# Fitting a nanobody to the loops of thioredoxin

A surface that mixes exposed hydrophobic groups, charged side chains and bare backbone poses an awkward chemical problem. A binder has to cover the greasy parts without leaving nearby polar groups short of partners. This design run faced such a patch on a bacterial thioredoxin, using a nanobody as the binder. The structures were all computed rather than measured, so every effect on binding is a prediction.

Target sequence: MNEITDNTYKDELAVIQPVILDFWAPWCQPCHAIAPVVEAIAAKYQDRIKICKVNADDNPLLTVKYDVRGLPTLILIKNSRAIDRRVGLVSQTHIESMIDHHSPTAALDEVTHAI

Starting nanobody: QVQLQESGGGLVAAGGSLRLSCAASGNTSGIYLMGWYRQAPGKERELVASIGPKGYALYADSVKGRFTISRDNAKNTVYLAMASLKPEDTAVYYCAAADKSSGYYDFDRAETFNYWGQGTQVTVSS

Predicted structure:
């Protein structure tokens, strides 16, 4: 997964697909616990979303820009705007629900397949 | 067991400055987050600022640009430098800390913090 910084985020976010920013810190235990879940989602949604990691200790501009008030924080960005977020140790189902709510392609695929 | 001891409160004229200190003692090795909350009479306790071990800091909107939180990990001490003080900053200021057992994830919520000091009064006269 891509790591982005205060110096690189403008280029990394200039993409068509939705972006998830995963704000973390080395000292944050729940951040390490959610990492396997985020990796599984990255594999499952490979071509539909872009997932980027942001180290909050090293990137105060991004942390302030997105008003990150807890860790871990996952922020969904679409059309260059933050449109949803999840804070804390959340399940894979909750993260997938966030993606699917704002990206009906997965929901449309499921409906089409079931028909 | 962690004990938190605040110091540096007092009476100051509007526009003045104060520096609060909070020293942690006891079993401090698991503390990852330290911060300051405040409570004015008849109001709920609110976050002022918090700081992680490598300097990740969060501020309430009402104090941004005027207050600075810092941390000395070797002394297990957190500081709040308060400048351009206003009468509405008058409150009891509480030091708070979170250890690994909190399951912390939301720094604006007081429930994230396991340990609290007794509080120190800050009074800003107009």
């Amino acid at each position: 997964m891509n790591e982005i910084t205060d110096n690189t985020y403008k280029d990394e976010l200039a993409v068509i697909q939705p972006v998830i920013l995963d704000f973390w810190a080395p000292w944050c235990q729940p951040c390490h616990a959610i990492a396997p879940v985020v990796e599984a989602i990255a594999a499952k949604y490979q071509d539909r979303i872009k997932i980027c990691k942001v180290n909050a200790d090293d990137n105060p501009l991004l942390t302030v820009k997105y008003d990150v008030r807890g860790l871990p924080t996952l922020i969904l960005i679409k059309n260059s705007r933050a449109i949803d977020r999840r804070v804390g140790l959340v399940s894979q189902t909750h993260i997938e629900s966030m993606i699917d709510h704002h990206s009906p392609t997965a929901a449309l695929d499921e409906v089409t397949h079931a028909i | 067991q962690v004990q938190l001891q605040e110091s540096g409160g007092g009476l100051v004229a509007a526009g003045g400055s104060l520096r609060l200190s909070c020293a942690a003692s006891g079993n401090t090795s698991g503390i990852y987050l330290m911060g300051w909350y405040r409570q004015a009479p008849g109001k709920e306790r609110e976050l002022v600022a918090s700081i992680g071990p490598k300097g990740y800091a969060l501020y309430a909107d009402s104090v941004k640009g005027r207050f600075t939180i810092s941390r000395d990990n070797a002394k297990n001490t957190v500081y709040l430098a308060m400048a351009s003080l206003k009468p509405e900053d008058t409150a009891v200021y509480y030091c708070a800390a979170a250890d690994k057992s909190s399951g912390y994830y939301d720094f604006d919520r007081a429930e994230t913090f396991n340990y609290w000091g007794q509080g120190t009064q800050v009074t800003v006269s107009s």

Numbering runs sequentially along each chain and follows no antibody scheme. Each trial was compared with the current lead, initially the starting nanobody.

## Along the target's R69 loop

Trial 1 made the mutation Y105P in the binder's CDR3, where the tyrosine formed a backbone-to-backbone hydrogen bond with target L71. The variant was a poorer predicted binder and could not be placed reliably. Proline lacks an amide hydrogen and restricts the backbone, either of which could have spoiled that pairing.

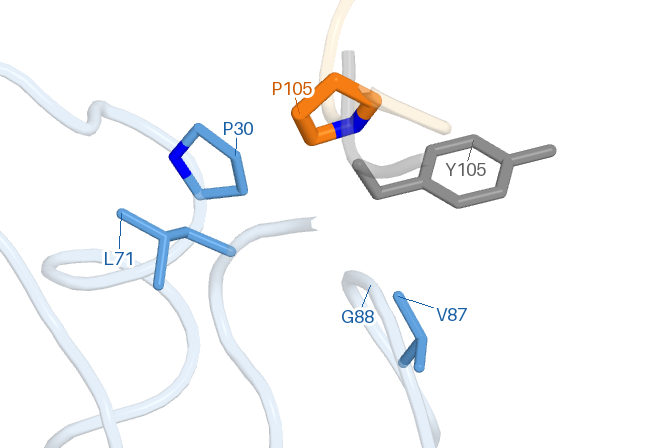
Y105P overlaid on the earlier pose near target P30, L71 and V87, with the old side chain gray, the new one orange and target residues blue. Each close-up shows one of several predicted models, with close polar atoms joined by dashes; the description keeps to bonds found in a majority of the models.

Binder D108 lay against target R69 and formed a salt bridge with it. Trial 2 lengthened this side chain with D108E, which was predicted to diminish binding. No dependable pose emerged. Since the charge was unchanged, the bridge may have needed aspartate's shorter reach.

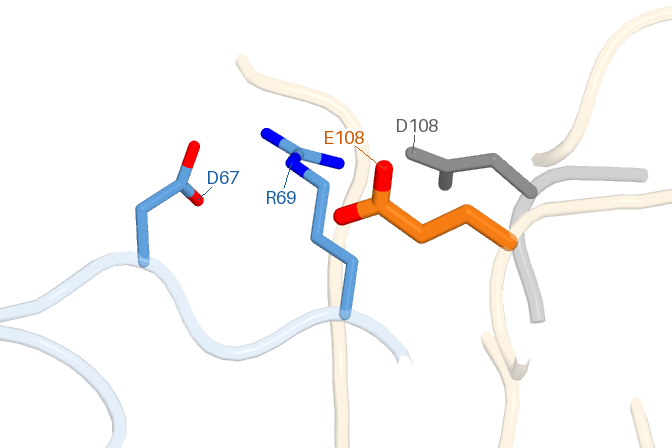
D108E overlaid on the earlier pose beside target D67 and R69.

Trial 3 moved to CDR2 with Y56A. The tyrosine touched target W27, A56, T63 and L71 and hydrogen bonded to the backbone of V68. The mutation was expected to hurt, and the binder's position became uncertain. A methyl group presumably could replace neither the broad ring nor its polar tip.

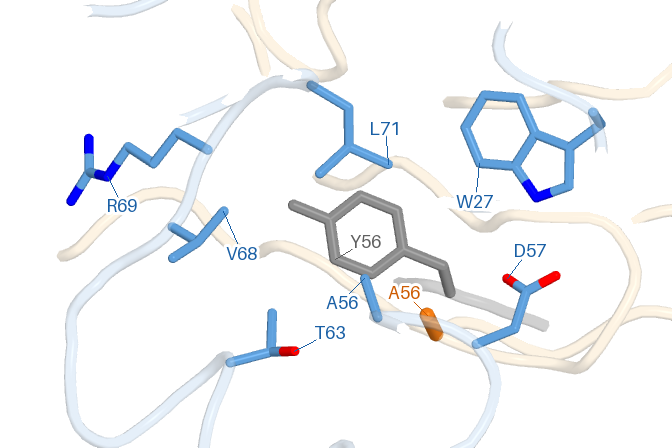
Y56A with target W27, A56, T63, V68 and L71.

In trial 4, F107I replaced a CDR3 ring that rested on target R69, G70 and L71, while the residue's backbone bonded to that of R69. This gave a poorer predicted binder with no well-defined placement. Isoleucine is also hydrophobic, but its branched shape probably suited the loop less well than a flat ring.

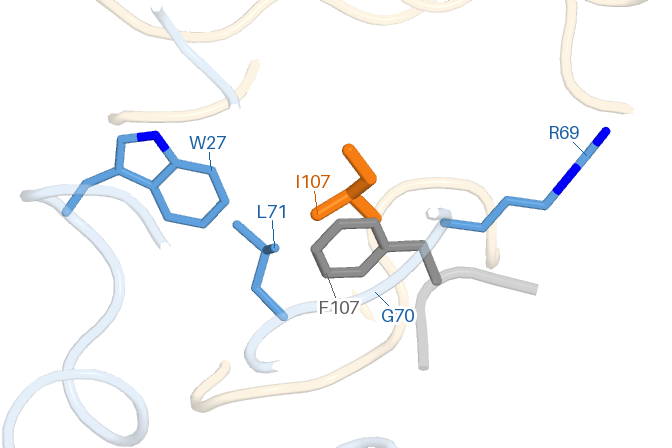
F107I beside target W27, R69, G70 and L71.

Binder Y104 only grazed target P30 and L71 before trial 5 introduced Y104S. Predicted binding was essentially unchanged. The serine made no lasting contact, suggesting that the ring had contributed little. The starting design remained the current lead.

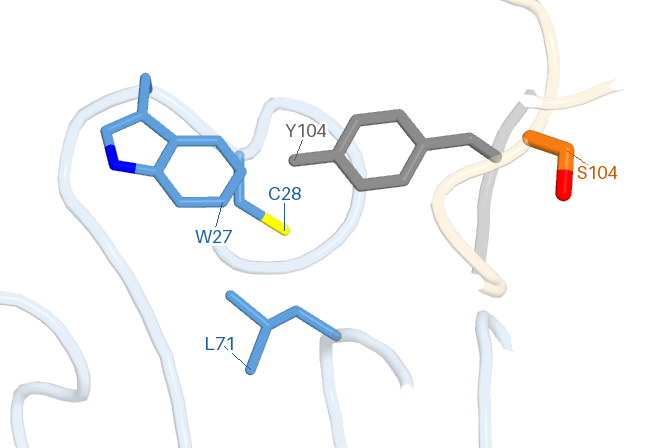
Y104S near target W27, C28 and L71.

## Near the target's D57 and the CDR3 rim

Trial 6 tested G55S at a CDR2 glycine that had no consistent contact with the target. The mutation was predicted to boost binding, and the variant became the current lead. The serine touched target P60 and hydrogen bonded to D57 through both backbone and side chain. Binder K54 and Y56 also gained backbone hydrogen bonds to D57, and K54 reached target D58, although Y56 left W27. A small hydrogen-bonding residue may have settled the whole turn against this acidic loop.

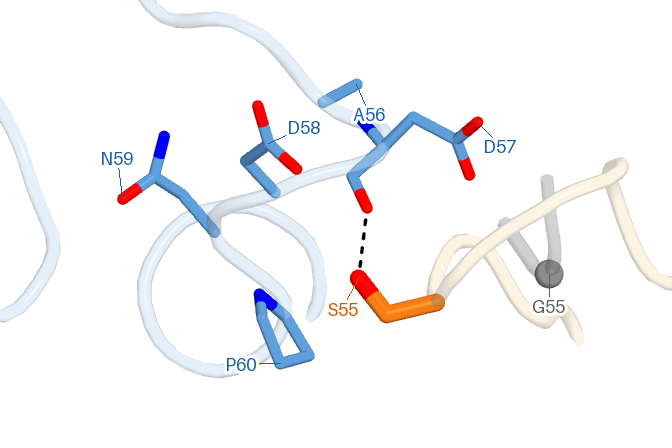
G55S beside target D57, D58 and P60.

Trial 7 changed that serine, with its bonds to target D57 and contact with P60, through S55D. The result was a far poorer predicted binder that lacked a reliable pose. A negative charge so close to the target's D57 and D58 was probably repelled.

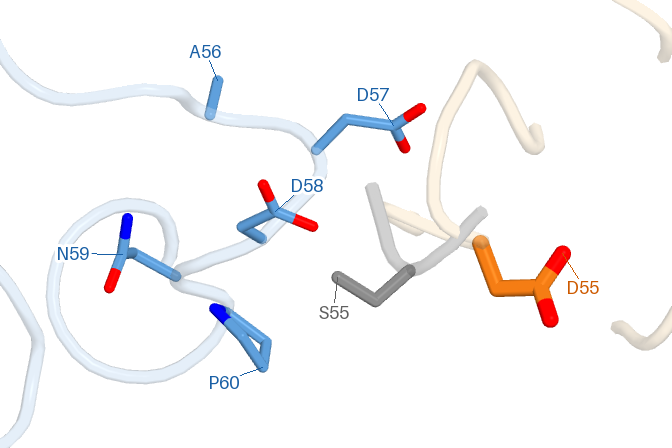
S55D overlaid on the earlier pose near target D57, D58 and P60.

In the current lead, binder Y104 made no persistent target contact. Trial 8 tried Y104I, which was expected neither to help nor to hurt. Isoleucine stayed clear of the target too. Together with the serine result, this suggested a tolerant position outside the main interface.

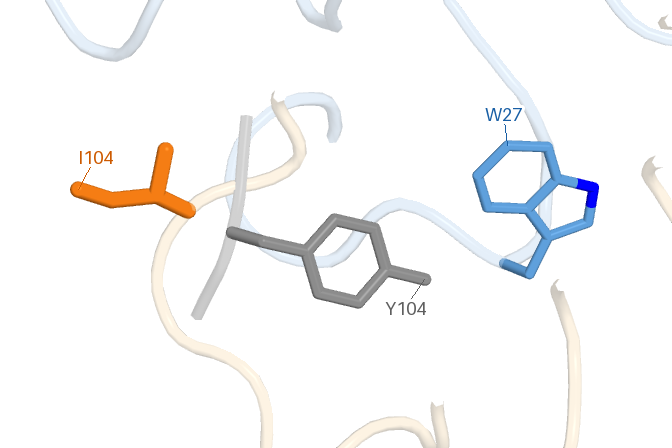
Y104I with target W27.

Trial 9 added a hydroxyl through F107Y, on a ring that now touched target W27 as well as R69, G70 and L71. Binding was predicted to diminish. Tyrosine kept the backbone bond to R69 but no longer packed against that residue. Elsewhere, binder Y56 regained W27 and bonded to the backbones of R69 and G70, while K54 lost target D58. The hydroxyl may have displaced the ring at a cost the new bonds did not repay.

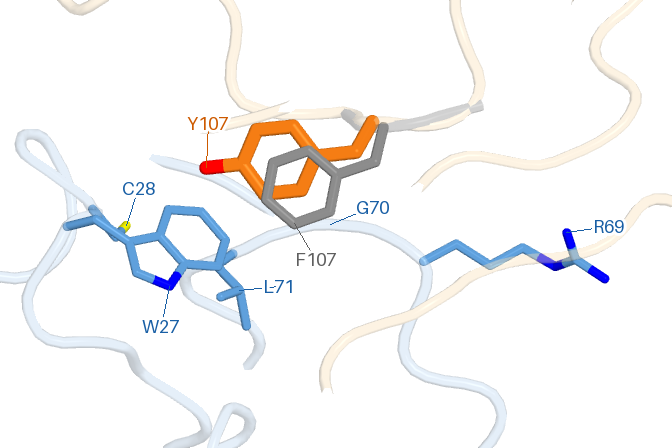
F107Y among target W27, R69, G70 and L71.

## Around the target's W27

Binder G52, in CDR2, only brushed target D57. Trial 10 gave it a side chain with G52L, producing a better predicted binder and a new current lead. Leucine nestled against target W27 and D57, and binder Y105 also reached W27. Binder Y56 shifted away from target A56 and D57 toward P60 and V64. The leucine likely filled an empty space beside the tryptophan, burying more of its ring.

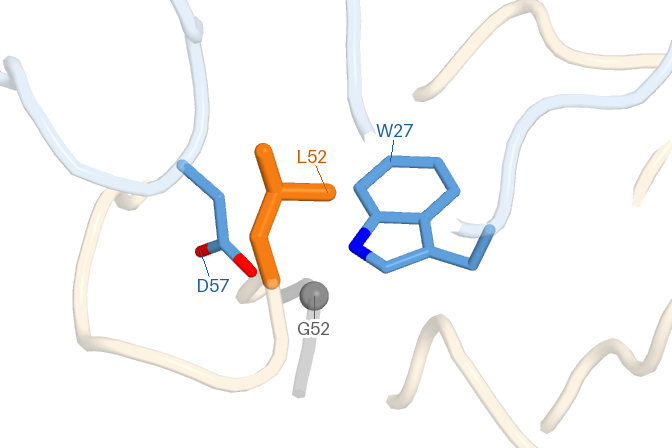
G52L beside target W27 and D57.

Trial 11, L52H, put an imidazole where that leucine met target W27 and D57. It was expected to hurt badly, and the complex could not be modelled with confidence. The space apparently suited an aliphatic group better than a rigid, polar ring.

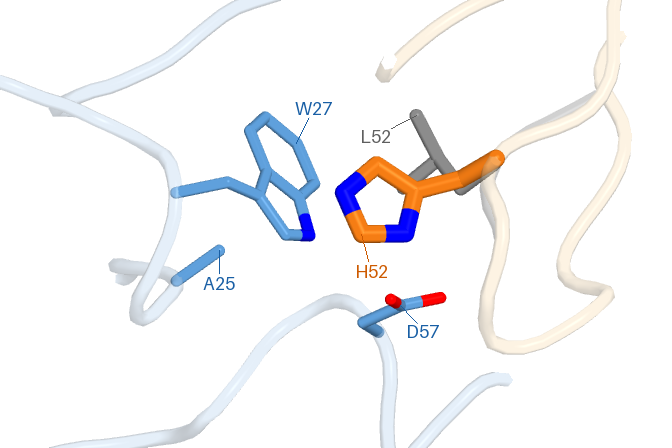
L52H overlaid on the earlier pose near target A25, W27 and D57.

With F107H, trial 12 returned to the binder phenylalanine lying across target W27, R69, G70 and L71. This variant was a much poorer predicted binder, with no trustworthy placement. Histidine is flat, but smaller and more polar. Alongside isoleucine and tyrosine, it pointed to a need for a ring that was both flat and nonpolar.

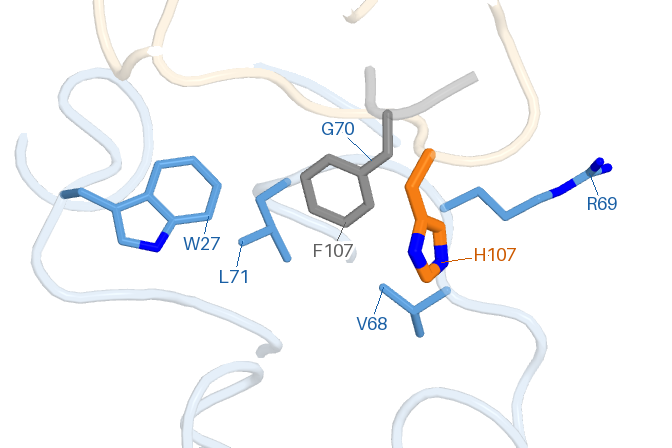
F107H with target W27, R69, G70 and L71.

Binder P53 sat against target W27 and D57 until trial 13 substituted P53F. The mutation was predicted to diminish binding. Despite its size, phenylalanine made only glancing contact with either residue. Proline's compact ring may have fitted better while holding the CDR2 turn in shape.

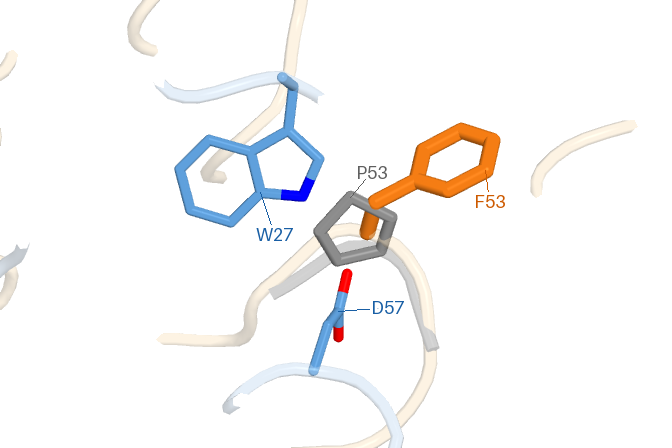
P53F near target W27 and D57.

Trial 14 removed a hydroxyl through Y32F, at a CDR1 ring that leaned on target W27. This was expected to help, and the variant took over as the current lead. Phenylalanine kept the same partner, so the contacts did not explain the gain. One possibility is that the hydroxyl had been partly buried without a good hydrogen bond.

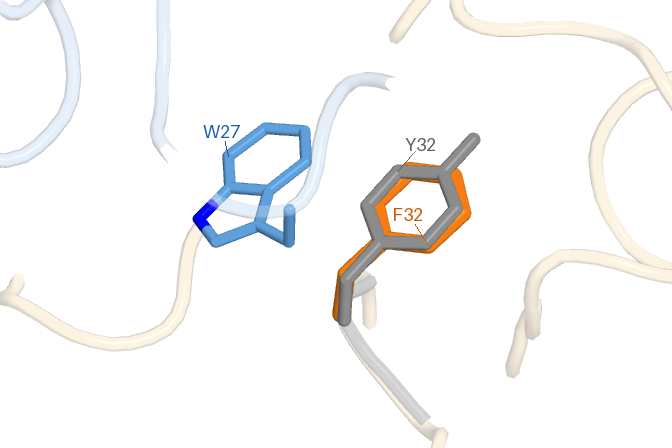
Y32F beside target W27.

## The flanks of the target's R69

Trial 15 applied D106Y to a CDR3 aspartate that skimmed target R69, G70 and V87. The variant was a poorer predicted binder. Tyrosine made firmer contact with V87, but that may not have offset the loss of a negative charge near R69.

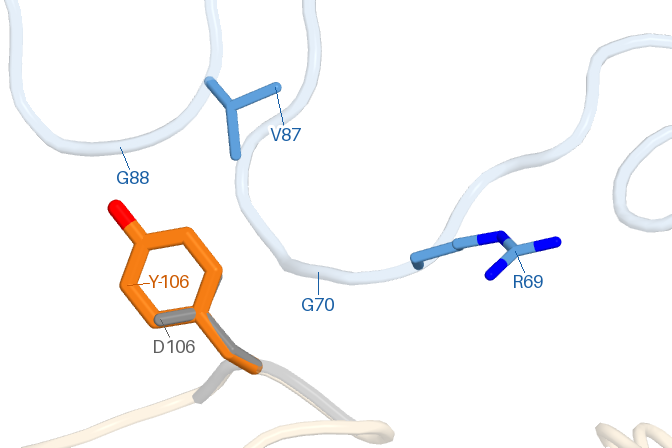
D106Y near target R69, G70 and V87.

Binder L58, in CDR2, rested against target R69, and trial 16 enlarged it with L58W. Binding was predicted to diminish. Tryptophan hardly reached the arginine, although binder S55 recovered backbone hydrogen bonds to target D57 that had faded in the current lead. The indole was perhaps too bulky to sit where leucine had.

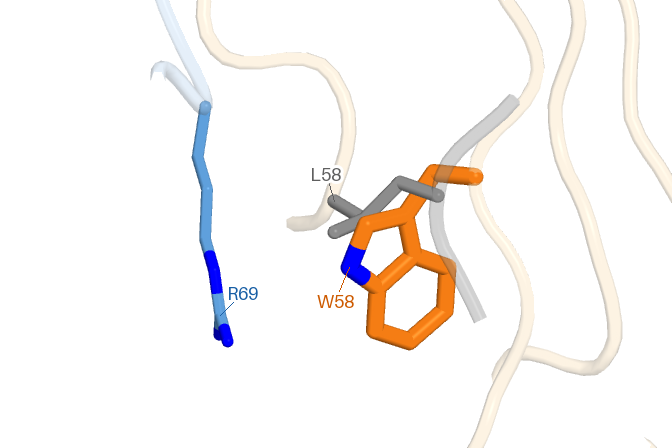
L58W beside target R69.

Trial 17 tested D106S, again at the binder aspartate loosely touching target R69, G70 and V87. It was expected to hurt. Serine retained only faint contact with R69 and G70. With both a large and a small neutral replacement faring worse, the aspartate may have supplied attraction to R69 or supported the loop's shape, though the contacts could not settle this.

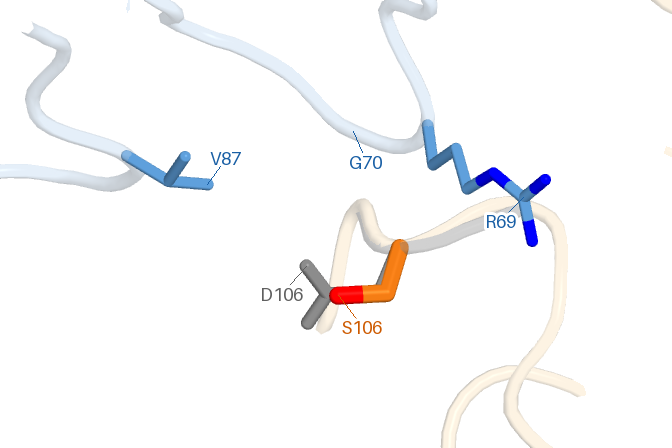
D106S near target R69, G70 and V87.

## What this surface asks for

The best design overall came from trial 14 and carried Y32F/G52L/G55S. It was a far better predicted binder than the start, with a moderately confident modelled interface.

Final nanobody: QVQLQESGGGLVAAGGSLRLSCAASGNTSGIFLMGWYRQAPGKERELVASILPKSYALYADSVKGRFTISRDNAKNTVYLAMASLKPEDTAVYYCAAADKSSGYYDFDRAETFNYWGQGTQVTVSS

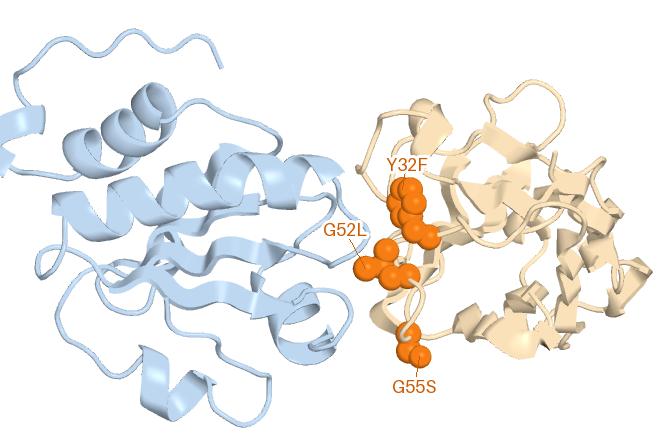
The final complex, with the target pale blue, the binder pale orange and side chains that differ from the start shown as orange spheres.

The predictions favor a nonpolar cradle for the target's W27, built from binder F32, L52, P53 and F107, with Y105 alongside. Along the target's R69 to L71 stretch, they favor backbone pairing from binder Y105 and F107, with L58 and a short acidic D108 against the arginine. Binder Y56 offers a ring to the target's P60, T63 and V64 and a hydrogen bond to the backbone of V68.

Facing the target's D57 and D58, the models favor a small, neutral serine at binder position 55, although its own contacts were not consistently retained, next to K54 and its salt bridge with D58. Aspartate is worth keeping at binder position 106, while 104 appears flexible in what it accepts.

In the binder, the predictions argue against an acid at 55, histidine at 52 or 107, and a branched side chain or added hydroxyl at 107. They also discourage proline at 105, trimming Y56, and extra bulk or length at 53, 58 or 108.